# Minibinder mutations against a bacterial helix-turn-helix domain

The target is a bacterial helix-turn-helix domain: MLPRYQVNSASSSPVQPWLFQVQPYSEESFGHFLGRFRRANHLSSAHLSAMLKQRPYVVSYWETPSRRRQPDASALQHLSQLTGVTVECLKSMRSPPGTKLHLLTRLCSCCYSESPHHRWSWQVAERSHCEIHQHRLLEVCPDCRSTLQLPSYWQTGTCDSPTGRLGQRCHLPFQEMSVAQKPQKS

Starting binder: DLTDAELFLLLQLDAIEIFVAKSNSKEAKQYNIAKYERMFSNLSKQSPLSEEVISEIRARVAELKRIAAQ

In silico complex, binder last:
């Protein structure tokens, strides 16, 4: 279990990279990347916020696809130093400014089978279908019918809803959800 | 109570302890402990650290090295 430390919201942060670095996937969403980075380093969102000179809940807002609050240039520079990922790459994990975002987490099961990460393009409201596989993006688990967890929680590549079938945690793998994704005919 | 530098070092020490406990690779354990030590050394030159925190980090790193040598 990770130890608990008190967090000061106004503290300045060191400029050294974190011990365990993760490489972004192509088109990986910002929230999914931050979740992986935090898990690799056993960091809470509040501790990462503190290290970035942010209020305690700011990282969790960045990890939530429906929230429009984005890191400013200074925060991106600091995150770049800590993660070892360039500012340009960090910017590429988000949709262009002004893009309308879909509220619920979306998934292409076929894309996930090919590369196990959430993609920022799945949250563009007007893109209801996967551009590669032409399937309608999933928004709910076909087994337990829960909405999908925030991408930052995608630890095991499974639904992982705490309120699955018969009140048991759902373990349906994202890759297996493709049974519910039928090809669309033009 | 902790400075940002102290918090940074202690959070990363927590992470390396979990890594060492879970890893099956002696070489990976020793590599990452050495990486942490370089980080600790570099940061201690840039920021003052309390003697209490320095002593704690040194003791925990020594234990990590002992575990990783097994």
């Amino acid at each position: 279990m990770l130890p608990r430390y008190q967090v000061n919201s106004a503290s300045s942060s060191p400029v050294q990279p974190w011990l365990f670095q993760v490489q972004p996937y192509s088109e990986e969403s910002f929230g999914h990347f931050l979740g992986r980075f935090r898990r690799a380093n056993h960091l809470s969102s509040a501790h990462l916020s503190a290290m970035l000179k942010q209020r305690p809940y700011v990282v969790s807002y960045w990890e939530t696809p429906s929230r429009r609050r984005q890191p400013d240039a200074s925060a991106l520079q600091h995150l770049s130093q800590l993660t070892g990922v360039t500012v340009e790459c960090l910017k590429s994990m988000r949709s262009p400014p002004g893009t309308k975002l879909h509220l619920l987490t979306r998934l292409c099961s076929c894309c996930y089978s090919e590369s196990p990460h959430h993609r920022w393009s799945w949250q563009v409201a007007e893109r209801s279908h996967c551009e590669i596989h032409q399937h309608r993006l999933l928004e709910v688990c076909p087994d337990c019918r829960s909405t999908l967890q925030l991408p930052s929680y995608w630890q095991t590549g499974t639904c992982d809803s705490p309120t699955g079938r018969l009140g048991q945690r759902c373990h349906l793998p994202f890759q297996e959800m493709s049974v519910a994704q039928k090809p669309q005919k033009s | 109570d902790l400075t940002d530098a102290e918090l940074f070092l202690l959070l990363q020490l927590d992470a390396i302890e979990i890594f060492v406990a879970k890893s099956n690779s002696k070489e990976a354990k020793q590599y990452n402990i050495a990486k942490y030590e370089r980080m600790f050394s570099n940061l201690s030159k840039q920021s003052p650290l309390s003697e209490e925190v320095i002593s704690e980090i040194r003791a925990r790193v020594a234990e990590l090295k002992r575990i990783a040598a097994q």

All structures and binding changes described here are computational predictions, not experimental observations.

## The binder's N-terminus and helical face

Is the D1S/L43V candidate a poorer binder of the target than its parent, the starting design?

Prediction: No, it is modelled as a better binder. In the binder's opening loop, D1 has no stable partner, whereas S1 grazes target Q6 and N8. On helix 2, L43 rests against target P14, while the shorter V43 only brushes target Q16. Elsewhere, binder D4 gains a backbone hydrogen bond to target S11 and a salt bridge with target K53, and binder L7 meets target V7. Better seating of the N-terminal end may explain the gain, though neither mutation can be credited alone. This candidate becomes the parent.

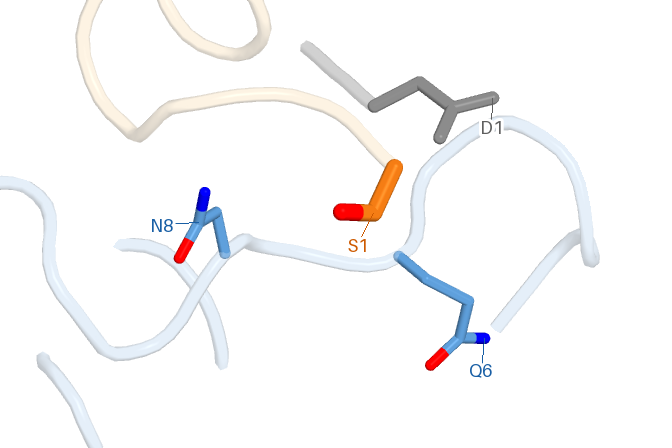
D1S beside target Q6 and N8, with the old side chain in gray, the new one in orange and target residues in blue. The close-ups each come from a single predicted structure, whose polar contacts are dashed; the description keeps to bonds found in a majority of the models.

What would you expect Q12M with K35R to do to the strength of binding, if anything?

Prediction: Probably weaken it greatly. In the parent, Q12 on helix 1 lies against target W18 and L19, and both it and K35 on helix 2 hydrogen-bond to the backbone of L19. Methionine's side chain cannot replace that bond, and arginine presents its donors in a different geometry from lysine. The candidate cannot be placed reliably on the target, so these explanations are inferences. The parent stays.

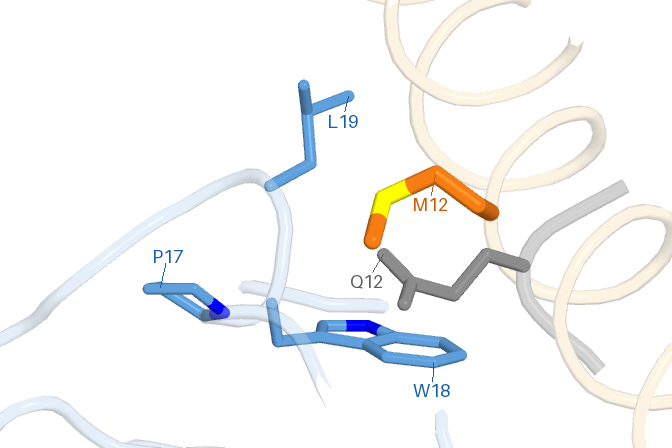
Q12M with target P17, W18 and L19.

Is this binder improved by A15Y and Q46A?

Prediction: It appears not; computed binding worsens sharply. Binder A15 on helix 1 nestles against target F20 and N41, while Q46 on helix 2 merely skims target P14, V15 and Q16. No dependable bound structure emerges for the candidate. A tyrosine ring probably overfills the space around the alanine, although Q46A may contribute. Neither mutation is kept.

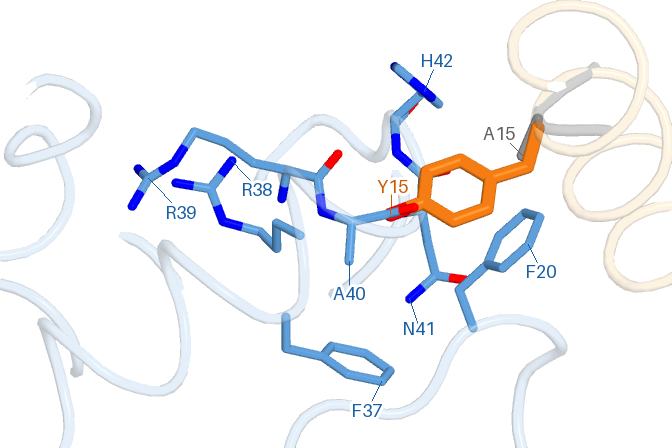
A15Y laid onto the parent's pose, among target residues including F20, N41 and H42.

Does the L11I/V43F candidate bind the target less or more avidly than the parent?

Prediction: It is expected to bind far less avidly. Binder L11 on helix 1 sits among target Y5, W18, H47 and M51. Isoleucine is similarly hydrophobic but branches nearer the backbone, which may spoil that fit. Phenylalanine adds bulk where binder V43 lightly touches target Q16. The candidate's position is too uncertain to tell which matters more, and the parent is retained.

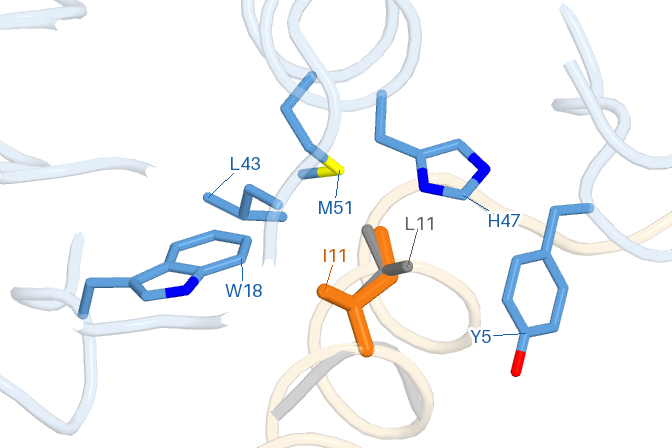
L11I overlaid on the parent's pose, with target Y5, W18, L43, H47 and M51.

## Around target W18, L19 and F20

Is the I18S/F19W candidate a poorer binder than the parent?

Prediction: No, it is modelled as an equivalent binder. On helix 1, S18 touches target H42 as I18 does, and W19 takes over from F19 against target F20. Both contacts survive, suggesting that these positions have some latitude in side-chain size. The parent is unchanged.

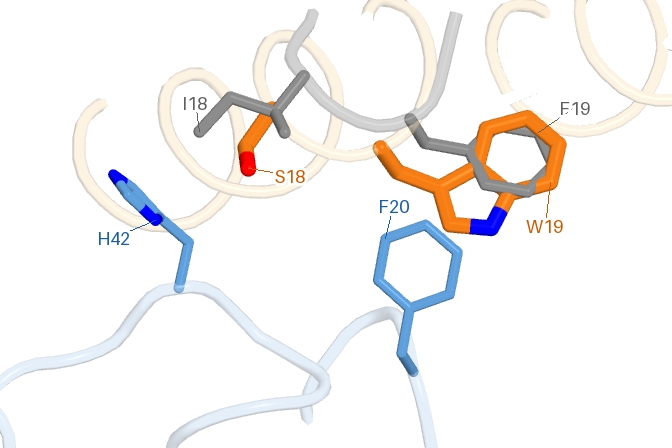
I18S and F19W with target F20 and H42.

What effect, if any, would you expect Q12N to have on binding strength?

Prediction: It probably strengthens binding by a large margin. Binder N12 preserves glutamine's packing against target W18 and L19 and its hydrogen bond to the L19 backbone, and adds a hydrogen bond to W18. Binder F8 also gains contact with target P17. Asparagine carries the same amide on a chain one carbon shorter, which seems to position it better against this stretch of target loop. As the only mutation, Q12N earns the credit, and it is carried forward.

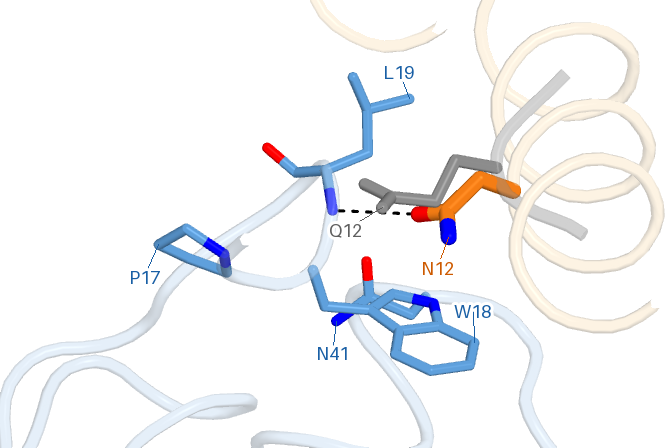
Q12N with target P17, W18, L19 and N41.

Do A15G and I16L improve this binder?

Prediction: It appears so; modelled binding is stronger. On helix 1, A15 presses against target F20 and N41, whereas G15 makes only glancing contact with these and target H42. Binder L16 leans on target L19, as I16 does, and binder L11 now reaches target L43. Removing the methyl group may let the helix settle closer, and leucine suits a helix better than isoleucine, but the effects cannot be separated. Both mutations join the parent.

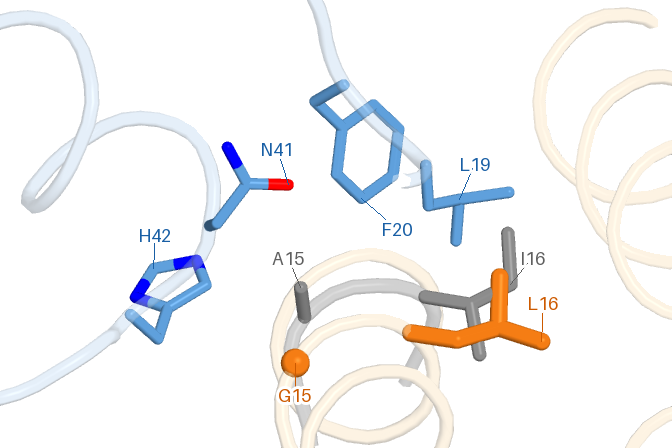
A15G and I16L with target L19, F20, N41 and H42.

## Along the target's N-terminal loop

Would you say that the F8N/K35M candidate binds less or more avidly than the parent?

Prediction: Much less avidly, as computed. Binder F8 on helix 1 lies in a largely nonpolar cradle of target P14, Q16, P17, W18, M51 and L82, which a small, polar asparagine would probably fill poorly. Methionine also lacks the amino group through which binder K35 bonds to the backbone of target L19. Either loss could matter, and there is no trustworthy structure of this complex to consult. Both mutations are dropped.

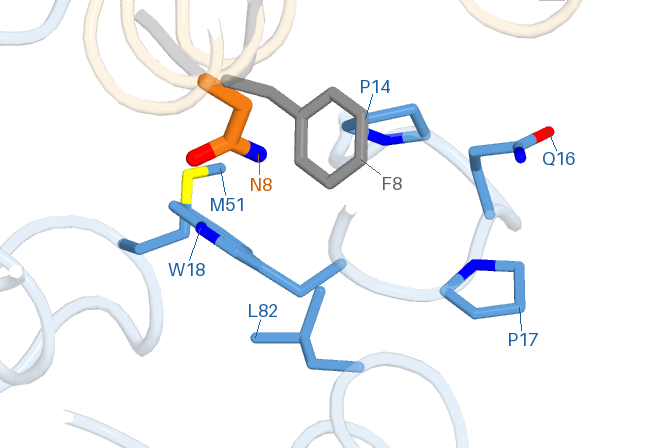
F8N laid onto the parent's pose, with target P14, Q16, P17, W18, M51 and L82.

Do L2E and K35Y make a poorer binder than the parent?

Prediction: Yes, a far poorer binder is expected. In the binder's opening loop, L2 rests on target Y5 and pairs backbone to backbone with target Q6 and N8. E2 holds no lasting contact, perhaps because the backbone pairing needs a hydrophobic side chain to steady it. Binder Y35 still touches target L19 but loses lysine's hydrogen bond to its backbone. Both sites give something up, so the cause may be shared. The parent stands.

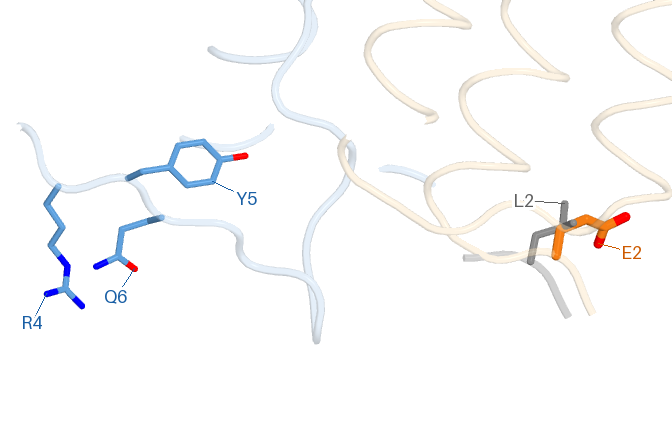
L2E with target R4, Y5 and Q6.

## Binder helix 2

How would you expect Q46E to affect the strength of binding, if at all?

Prediction: It probably makes no appreciable difference. In the current parent, Q46 hydrogen-bonds to the backbone of target V15, whereas E46 just grazes target Q16. Binder M39 loses its contact with target Q16, and binder T3 gains one with target S11. The bond to V15 seems dispensable, or else its loss is offset. Q46 remains in the parent.

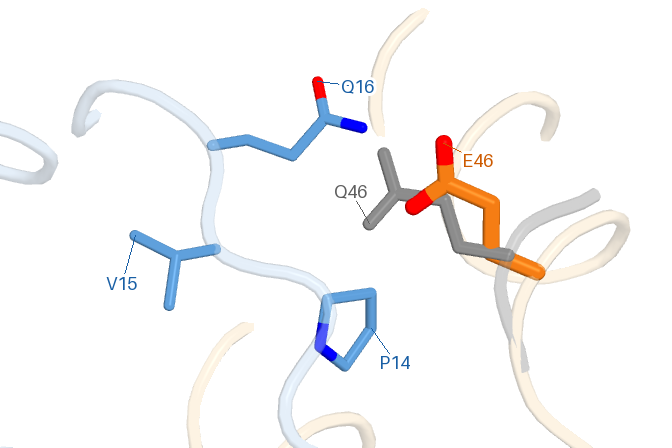
Q46E with target P14, V15 and Q16.

Is the binder improved by N32S together with Q46V?

Prediction: It appears not; computed binding stays about level. On helix 2, S32 maintains the contact N32 makes with target F20, while V46 gives up the bond to target V15 and finds no regular partner. Binder Y36 picks up target L19, as binder L11 parts from target L43 and binder V43 from target Q16. Position 46 again looks permissive. Neither mutation is adopted.

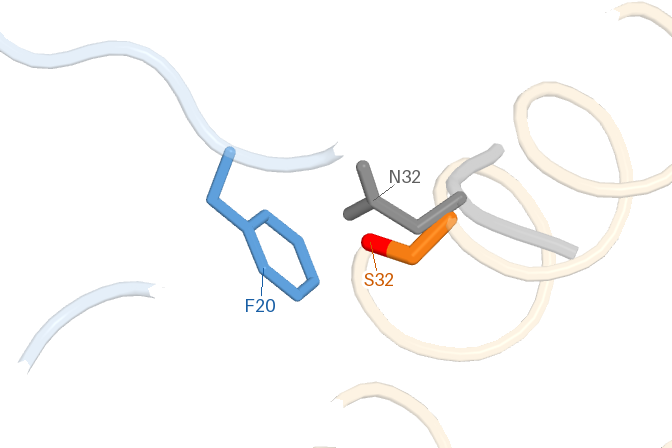
N32S beside target F20.

## The length of binder helix 1

Does the T3S/F19Y candidate hold the target less or more avidly than the parent?

Prediction: It is modelled to bind about equally avidly. Binder T3, in the loop before helix 1, brushes target V7 and S11, and S3 adds only a faint touch on target N8. Binder Y19 lies against target F20, as F19 does. Phenylalanine, tryptophan and tyrosine all maintain that contact, so any of these rings appears to serve. The parent is kept.

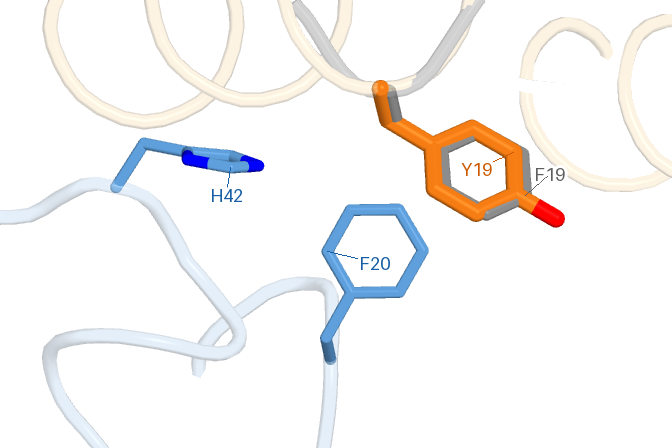
F19Y with target F20 and H42.

Is the D4E/I18A candidate a poorer binder of the target than the parent?

Prediction: No, an equivalent binder is expected. Near the start of helix 1, D4 hydrogen-bonds to target S11 and S13 and forms a salt bridge with target K53. The longer E4 stays bonded to these partners, while its packing moves from target S11 and S12 toward V7, M51 and K53. The shared carboxylate probably explains the tolerance. Binder A18 still touches target H42 despite being smaller than I18. The parent does not change.

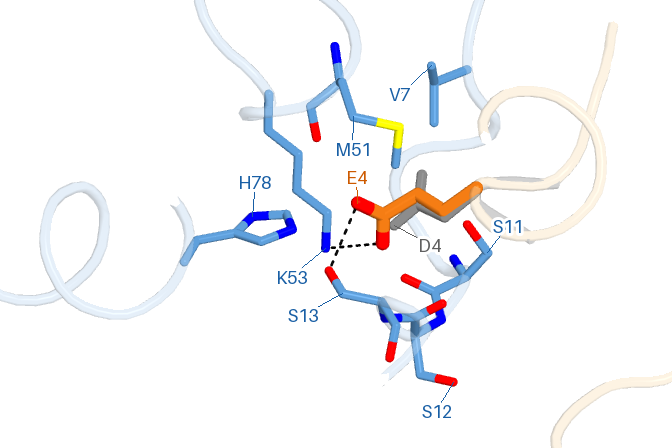
D4E among target residues including V7, S11, S13, M51 and K53.

What, if anything, would you expect F8L and L11T to do to binding strength?

Prediction: Probably weaken it severely. Of the cradle around binder F8, L8 retains only target Q16. Binder T11 keeps target W18 but loses the contacts L11 makes with target Y5, L43 and H47. New packing between binder A5 and target P14, and a hydrogen bond from binder N42 to target Q16, apparently cannot compensate. Shrinking side chains one helical turn apart seems to hollow out the nonpolar core of the interface. The candidate is set aside.

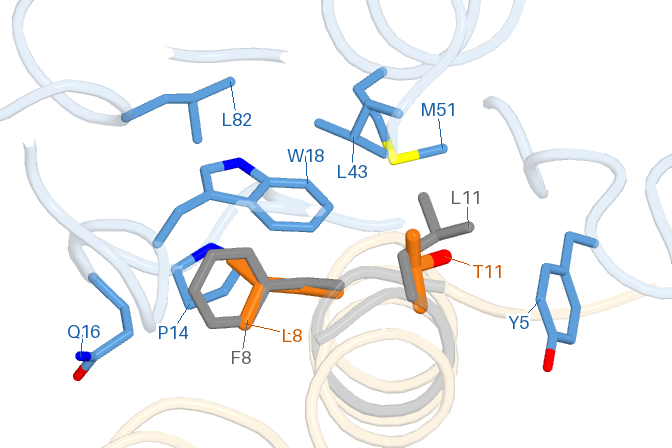
F8L and L11T with target Y5, P14, Q16, W18, L43, M51 and L82.

Is this binder improved by L11T and N12W?

Prediction: It appears not; modelled binding is far worse. Threonine is shorter and more polar than binder L11, and tryptophan puts a bulky ring where the amide of binder N12 bonds to target W18 and L19. Lost packing and crowding are both plausible, but the candidate has no credible bound arrangement to confirm either. The parent remains.

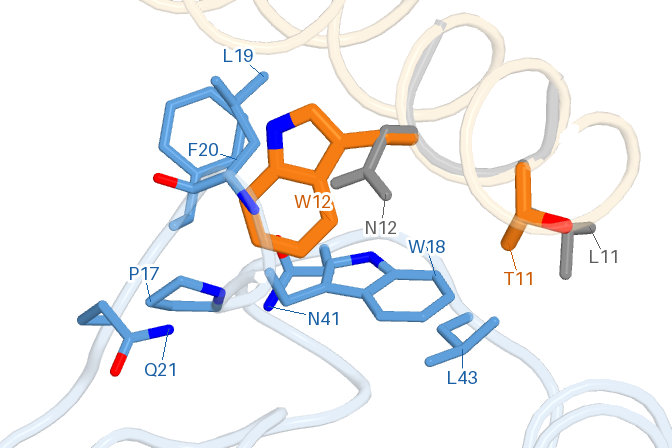
L11T and N12W overlaid on the parent's pose, among target residues including W18, L19, F20 and L43.

## The whole interface

The best design carries D1S, Q12N, A15G, I16L and L43V, and is predicted to bind far better than the start: SLTDAELFLLLNLDGLEIFVAKSNSKEAKQYNIAKYERMFSNVSKQSPLSEEVISEIRARVAELKRIAAQ

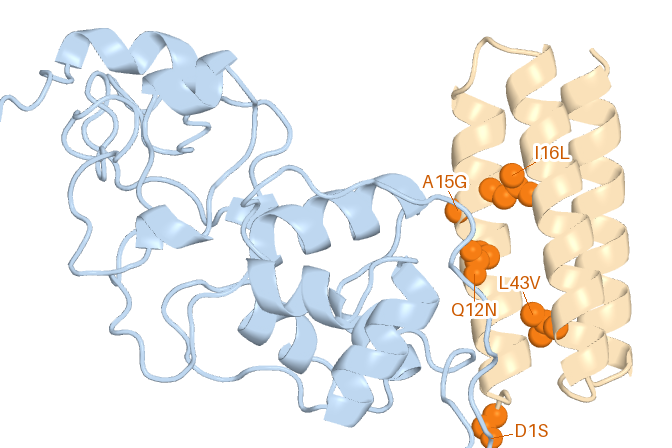
The final complex, with the target in pale blue, the binder in pale orange and side chains that differ from the start as orange spheres.

The predictions favor a binder that combines hydrophobic packing around target W18 with hydrogen bonds along the target's N-terminal loop. The clearest preference is for the short amide of asparagine at binder position 12. Around it, the favored binder has an aromatic F8, leucines at 2 and 11, and K35 bonding to the backbone of target L19, though the evidence for these comes from paired mutations. It also keeps position 15 very small, with leucine at 16, and pairs S1 with V43.

There is more freedom elsewhere on the binder: either acidic residue at 4, any of the tested aromatics at 19, and the substitutions tried at 3, 18, 32 and 46 leave predicted binding about level. The predictions disfavor candidates that add bulk at binder position 15, remove the amide at 12, shrink or reshape F8 and L11, put a negative charge at 2, or replace K35.